The target is a putative ferredoxin from Cytobacillus, possibly one domain of the full protein: MKYSVCKAEDLQIGQMKAFTVERKSIVVVRSQEGELYALRNVCPHKGPALSEGSLDGTCTANEPGEYNLEKVGEVIKCPWHNWEFDIKTGCSIFDPENVRVKTFDVIEEEGTVFVQV

The starting binder is a 125-residue nanobody, numbered sequentially along its chain: QVQLQESGGGLVQPGGSLRLSCAASGLTSSTFYLGWFRQAPGKEREFVAMIRWSTGRTDYADSVKGRFTISRDNGKNTVYLQMDSLKPEDTAVYYCAASLILSTRYYLESLYSSWGQGTQVTVSS

The site is a mostly acidic patch of strands and loops. On one side, the binder's CDR1 and CDR2 meet target E33, G34 and E35, with binder R52 and R57 forming salt bridges. On the other, CDR3 lies along the target stretch from D105 to E109 and touches target Y37. Every structure and binding outcome here is computed, not measured.

## Round 1: L100K, I101V, L102Y

All three swaps are in CDR3. L100 grazes target E108 and E109, I101 rests on target I107 and E109, and L102 lies against target E108, sharing a backbone hydrogen bond with it.

The variant ranks worse than the start, which stays as the working design. No reliable pose emerges, so contacts cannot tell us which swap is responsible.

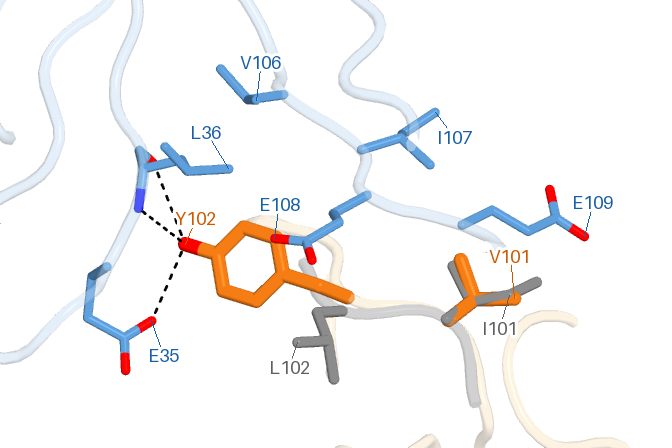
L102Y and I101V near target E35, L36 and V106 through E109, with old side chains gray, new ones orange and target residues blue. Dashes in these pictures mark polar contacts in a single prediction; a bond that most other predictions lack is treated as absent in the text.

## Round 2: F32W, S54R, L102Y

F32 in CDR1 and S54 in CDR2 have no lasting contact with the target, while L102 sits against target E108.

This combination scores above the start and becomes the working design. Y102 keeps the backbone bond, spreads across target E35, L36, V106 and E108, and hydrogen-bonds to the L36 backbone. W32 only brushes the target, and R54 makes no steady contact. Binder T104 gains hydrogen bonds to target D105 and V106, while binder Y33 loses its bond to target E35. The tyrosine's broad ring and hydroxyl are the likeliest explanation, though the swap is not tested alone.

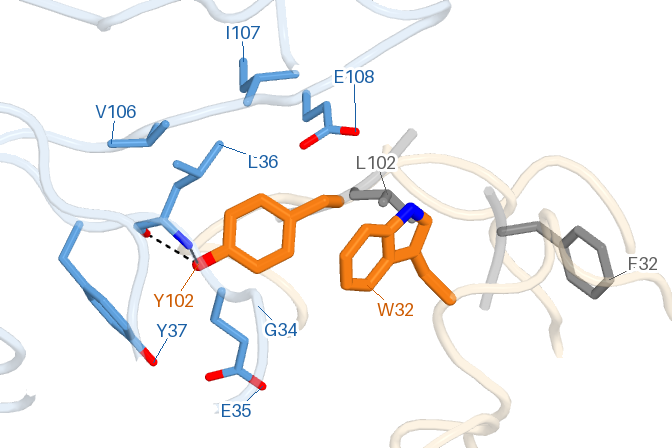
L102Y and F32W beside target G34 through Y37 and V106 through E108.

## Round 3: Y102F, S103R, R105Y

In CDR3, Y102 bridges two target strands, S103 skims target V106 and I107, and R105 forms a salt bridge with target D105.

Together, the swaps are expected to hurt badly, and no convincing pose remains. Phenylalanine lacks the hydroxyl that can reach the target's L36 backbone, and tyrosine cannot replace arginine's charge. Either loss could matter, as could the added bulk at 103.

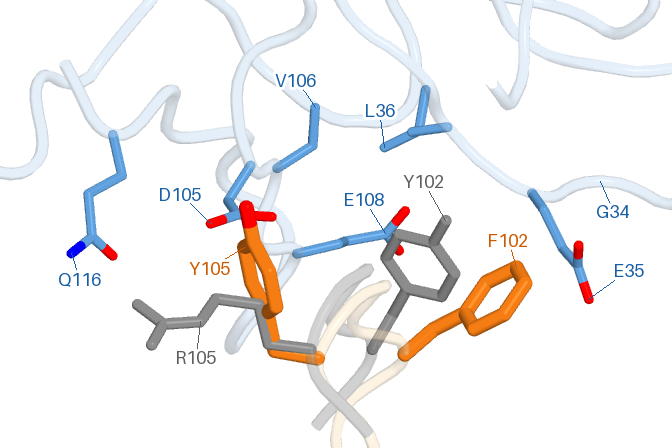
Y102F and R105Y laid onto the earlier design's pose, near target E35, L36, D105, V106 and E108.

## Round 4: R105G

Here only binder R105 changes, giving up the side chain that lies against target D105 and pairs with its charge.

The design ranks far worse and has no dependable pose. This single swap shows that the prediction relies on R105, probably for its salt bridge and packing, although glycine may also loosen the loop.

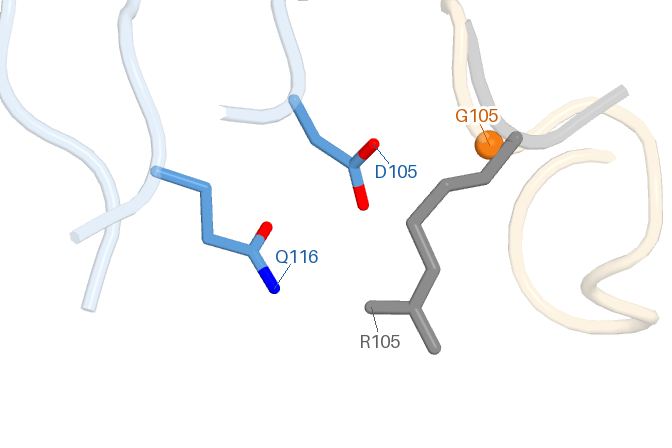
R105G with target D105 and Q116.

## Round 5: Y102E

Binder Y102, nestled among target E35, L36, V106 and E108, becomes glutamate.

The variant scores far below the working design, with no clear placement on the target. The swap removes the ring and would put a negative charge between two target glutamates, so lost packing and repulsion are both plausible causes.

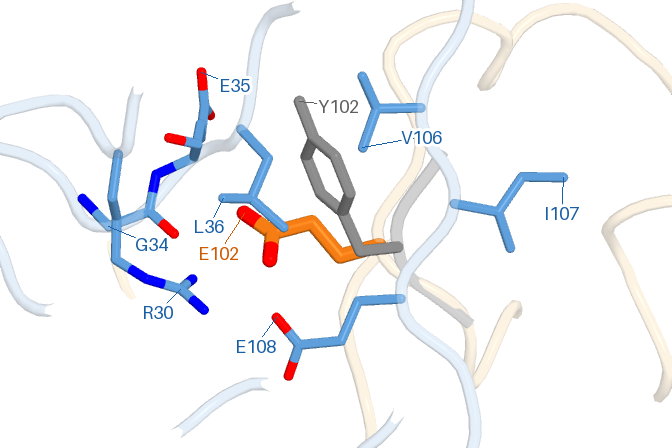
Y102E laid onto the earlier design's pose, among target residues including E35, L36, V106 and E108.

## Round 6: L111I

L111 lies further along CDR3 and has no regular contact with the target.

Isoleucine here is expected to help, and it joins the working design. I111 also stays off the target, so the contacts do not explain the gain.

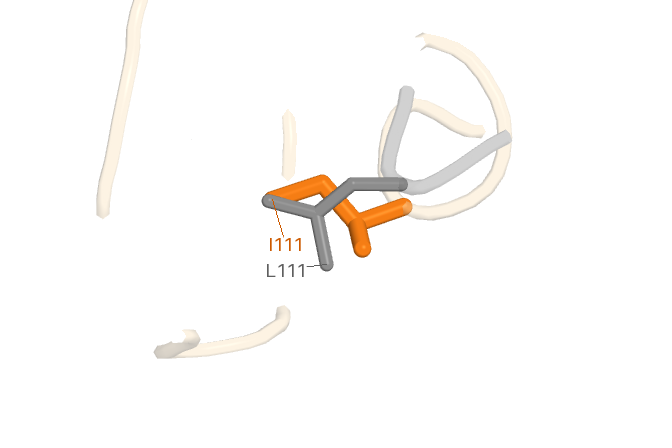
L111I, with no target residue close enough to draw.

## Round 7: I101Q, S103N, T104S

In CDR3, I101 leans on target E109, and S103 lightly touches target V106 and I107. T104 packs against target Y37 and V106 and hydrogen-bonds to target D105 and the V106 backbone.

The trio ranks far worse, leaving no trustworthy pose. Serine keeps threonine's hydroxyl but drops its methyl group, and glutamine replaces a hydrophobic side chain. Poorer packing is a reasonable guess, but the effects cannot be separated.

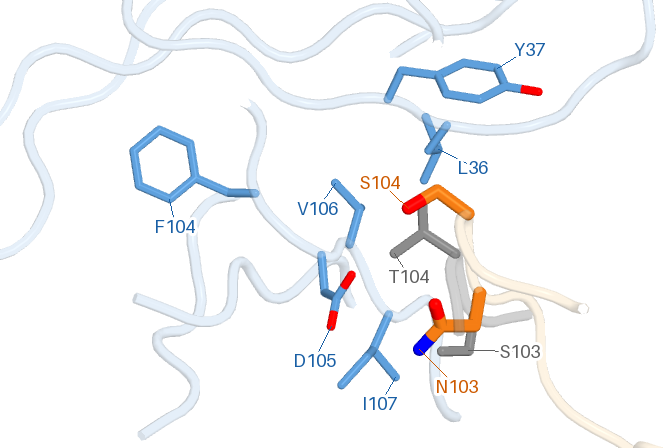
T104S and S103N near target L36, Y37 and F104 through I107.

## Round 8: T31V, I101V, Y106P

Of these binder residues, only I101 consistently touches the target, at E109. T31 is in CDR1 and Y106 in CDR3.

The result scores above the working design, and all three swaps carry forward. V101 still rests on target E109, while V31 and P106 make no steady contact. Binder R57 picks up a salt bridge to target E33, and binder R52 loses its packing against target E35. Proline may stiffen CDR3, but no swap can be credited individually.

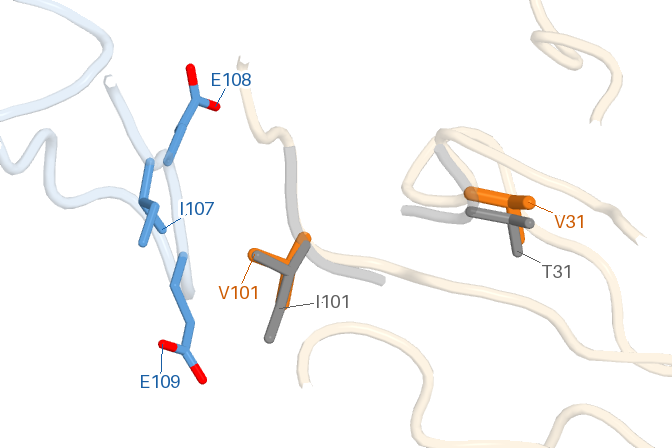
I101V and T31V, with target I107, E108 and E109.

## Round 9: R52G, T55D, R57K

These swaps are all in CDR2. R52 pairs with target E35, T55 sits against target E33, and R57 forms salt bridges with both, despite the nearby positive charge of target K88.

A large drop in predicted binding follows, and the pose becomes uncertain. Glycine removes a positive charge and aspartate adds a negative one beside target E33, both seemingly poor matches for this acidic edge.

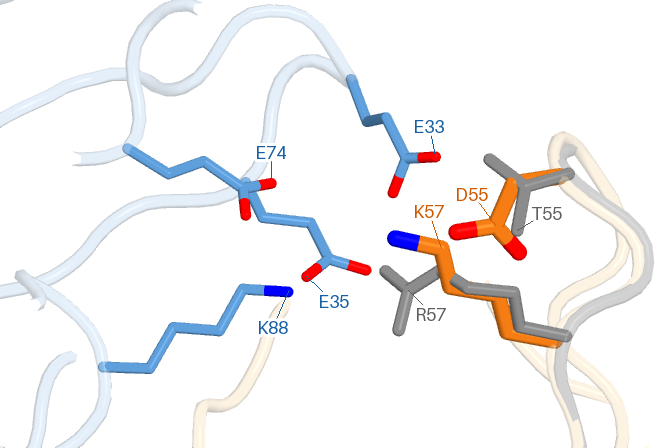
R57K and T55D laid onto the earlier design's pose, near target E33, E35, E74 and K88.

## Round 10: R52I, R57L, Y102L

Binder R52 and R57 hold the salt bridges to the target's E33 and E35 edge, and binder Y102 spans target L36 and E108. All become aliphatic.

This version ranks far worse and finds no settled pose. Leucine at 102 is compatible with a pose in the starting design, which casts suspicion on the lost arginines, though losing the tyrosine may contribute.

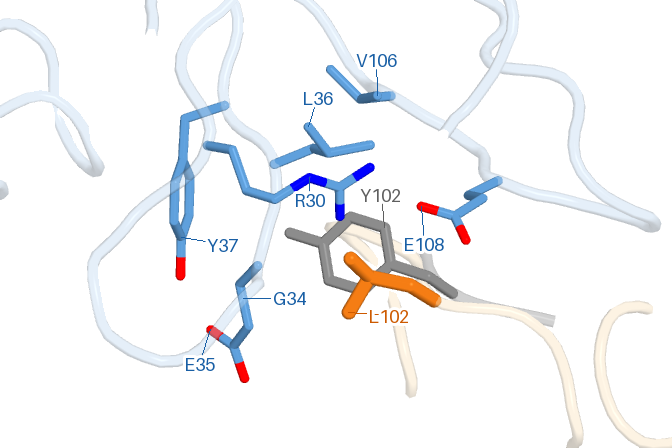
Y102L laid onto the earlier design's pose, near target E35, L36, Y37, V106 and E108.

## Round 11: R57Y, L100R, V101N

Binder R57 pairs with target E33 and E35. In CDR3, L100 just reaches target E108, and V101 rests on target E109.

The swaps are expected to hurt substantially, though a pose survives. N101 still meets target E109, but neither Y57 nor R100 holds a contact, and binder Y102 slips off target V106. The lost R57 salt bridges are a likely cost, and the new arginine finds no partner despite the acidic surroundings.

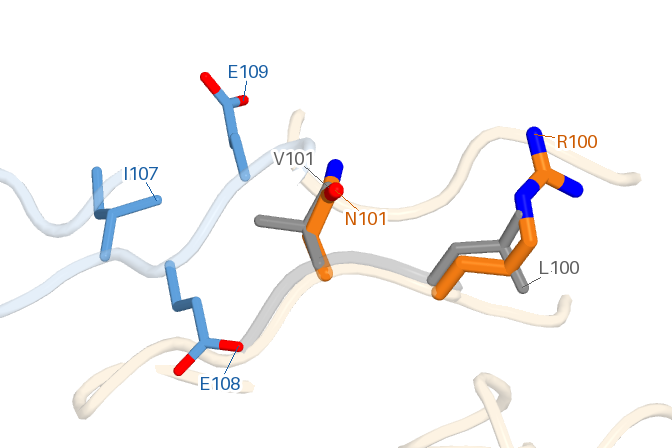
V101N and L100R beside target I107, E108 and E109.

## Round 12: T55I, R57Y, Y102W

In CDR2, T55 touches target E33, and R57 pairs with target E33 and E35. In CDR3, Y102 hydrogen-bonds to the target's L36 backbone.

Scoring far below the working design, this variant yields no credible pose. The charge at 57 is gone again, and tryptophan, though aromatic, is bulkier than tyrosine and may not reproduce its hydrogen bond.

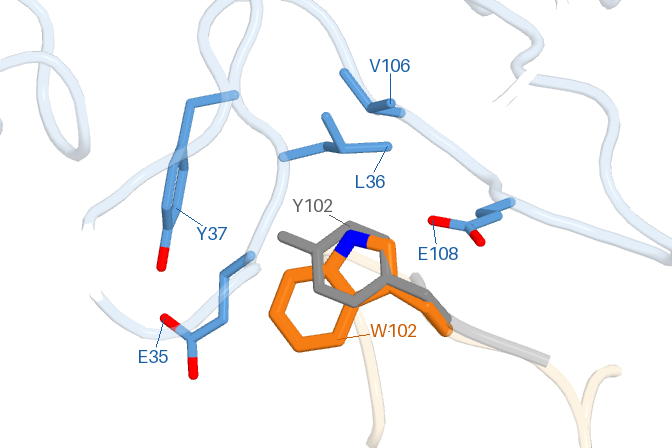
Y102W with target E35, L36, Y37, V106 and E108.

## Round 13: R52Y, S103V, T104I

Binder R52 pairs with target E35, S103 grazes target V106 and I107, and T104 hydrogen-bonds to target D105 and V106.

The set ranks far worse, without a reliable pose. Isoleucine branches like threonine but has no hydroxyl, and tyrosine cannot form a salt bridge, so polar contacts on both sides of the site may suffer.

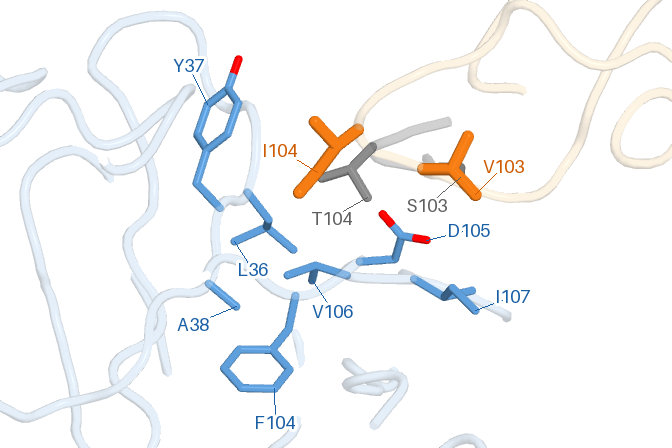
T104I and S103V near target L36 through A38 and F104 through I107.

## Round 14: R52K, R57Y, T104L

The binder's two arginines here engage the target's E33 and E35 edge, while T104 bonds to target D105 and V106.

These changes are expected to hurt a great deal, although the binder still docks. K52 preserves the salt bridge to target E35, but Y57 makes no lasting contact and binder T55 leaves target E33. L104 packs against target Y37, D105 and V106 without threonine's hydrogen bonds. Packing and the remaining CDR2 charge apparently cannot cover the losses.

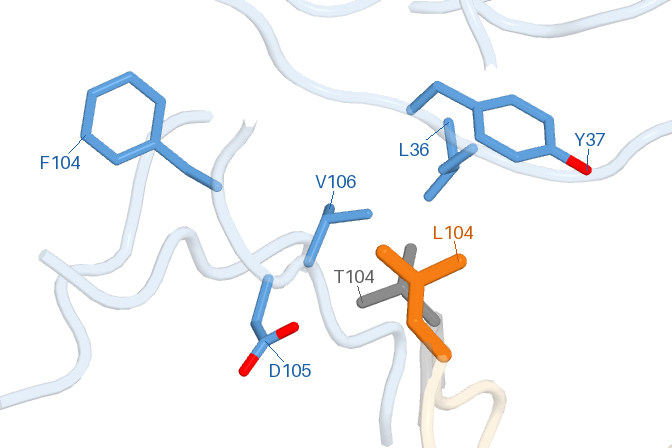
T104L beside target L36, Y37, F104, D105 and V106.

## Round 15: V101F, Y102T, S103R

In this run of CDR3, V101 meets target E109, Y102 covers target E35, L36, V106 and E108, and S103 skims target V106 and I107.

The variant scores far below the working design, and its placement is unresolved. Threonine is probably too short to stand in for tyrosine, and its enlarged neighbors may crowd the target strand.

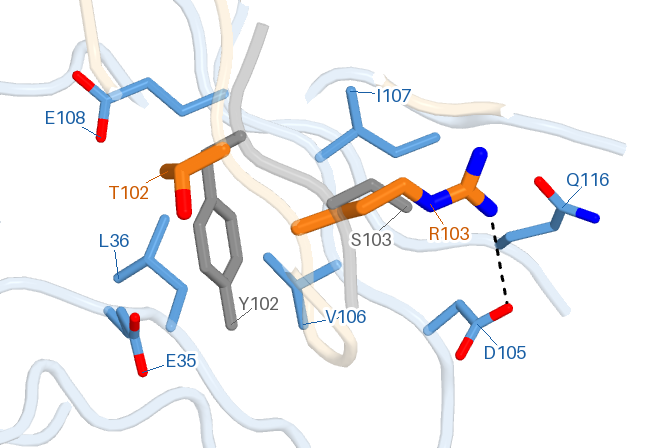
Y102T and S103R near target E35, L36 and D105 through E108.

## Round 16: R52N, Y102S, R105F

Binder R52 and R105 form salt bridges with target E35 and D105 respectively, and binder Y102 packs across the middle of the site.

The design ranks far worse, while retaining a pose. N52 hydrogen-bonds to target E35 and F105 rests on target D105, but both salt bridges are gone. S102 bonds to the target's E108 backbone without the ring's packing. New contacts elsewhere, including binder S103 with target D105, do not seem to compensate.

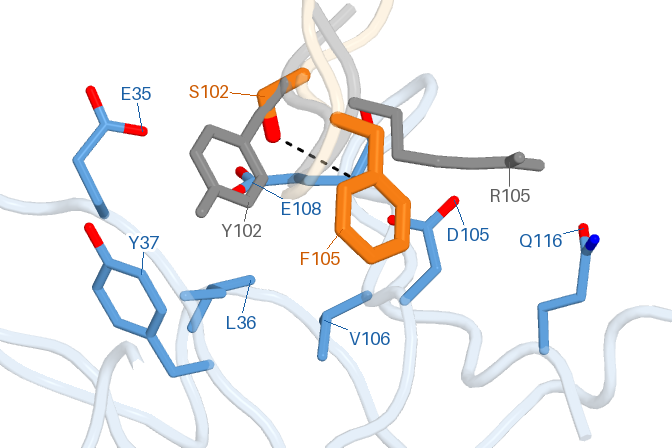
Y102S and R105F near target E35, L36, D105, V106 and E108.

## What this target wants

The best design comes from round 8 and carries T31V, F32W, S54R, I101V, L102Y, Y106P and L111I. It ranks far better than the start, and its predicted interface is confident.

Its sequence is: QVQLQESGGGLVQPGGSLRLSCAASGLTSSVWYLGWFRQAPGKEREFVAMIRWRTGRTDYADSVKGRFTISRDNGKNTVYLQMDSLKPEDTAVYYCAASLVYSTRPYLESIYSSWGQGTQVTVSS

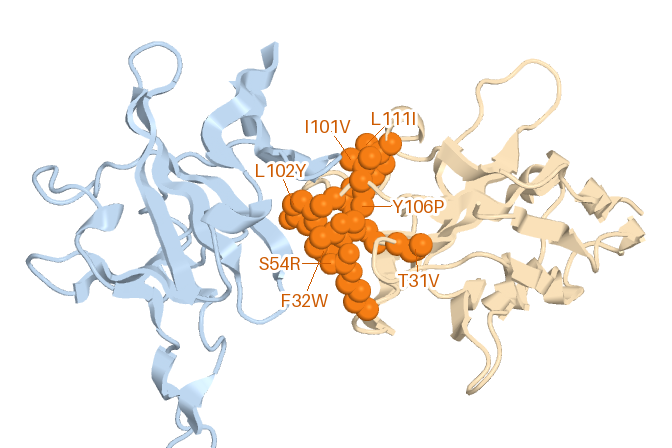
The whole final complex, with the target pale blue, the binder pale orange and side chains that differ from the start as orange spheres.

The predictions favor a CDR3 that hydrogen-bonds along the target's strand, flanked by positive charges. At binder position 102 they favor tyrosine, which packs among target E35, L36, V106 and E108 and bonds to the L36 backbone. At 104 they favor threonine, small and polar, facing target D105 and V106. Arginine suits 105, opposite target D105, and 52 and 57, along the target's E33 and E35 edge. Binder W32, T55 and V101 add packing against target G34, E33 and E109 respectively.

The clearest things to avoid are glutamate at binder 102 and glycine at 105, each tested alone. Variants that replace R52, R57 or T104, or enlarge S103, also rank far worse, though always alongside other swaps. Positions off the interface, such as binder 111, are worth exploring while the central tyrosine, threonine and salt bridges stay in place.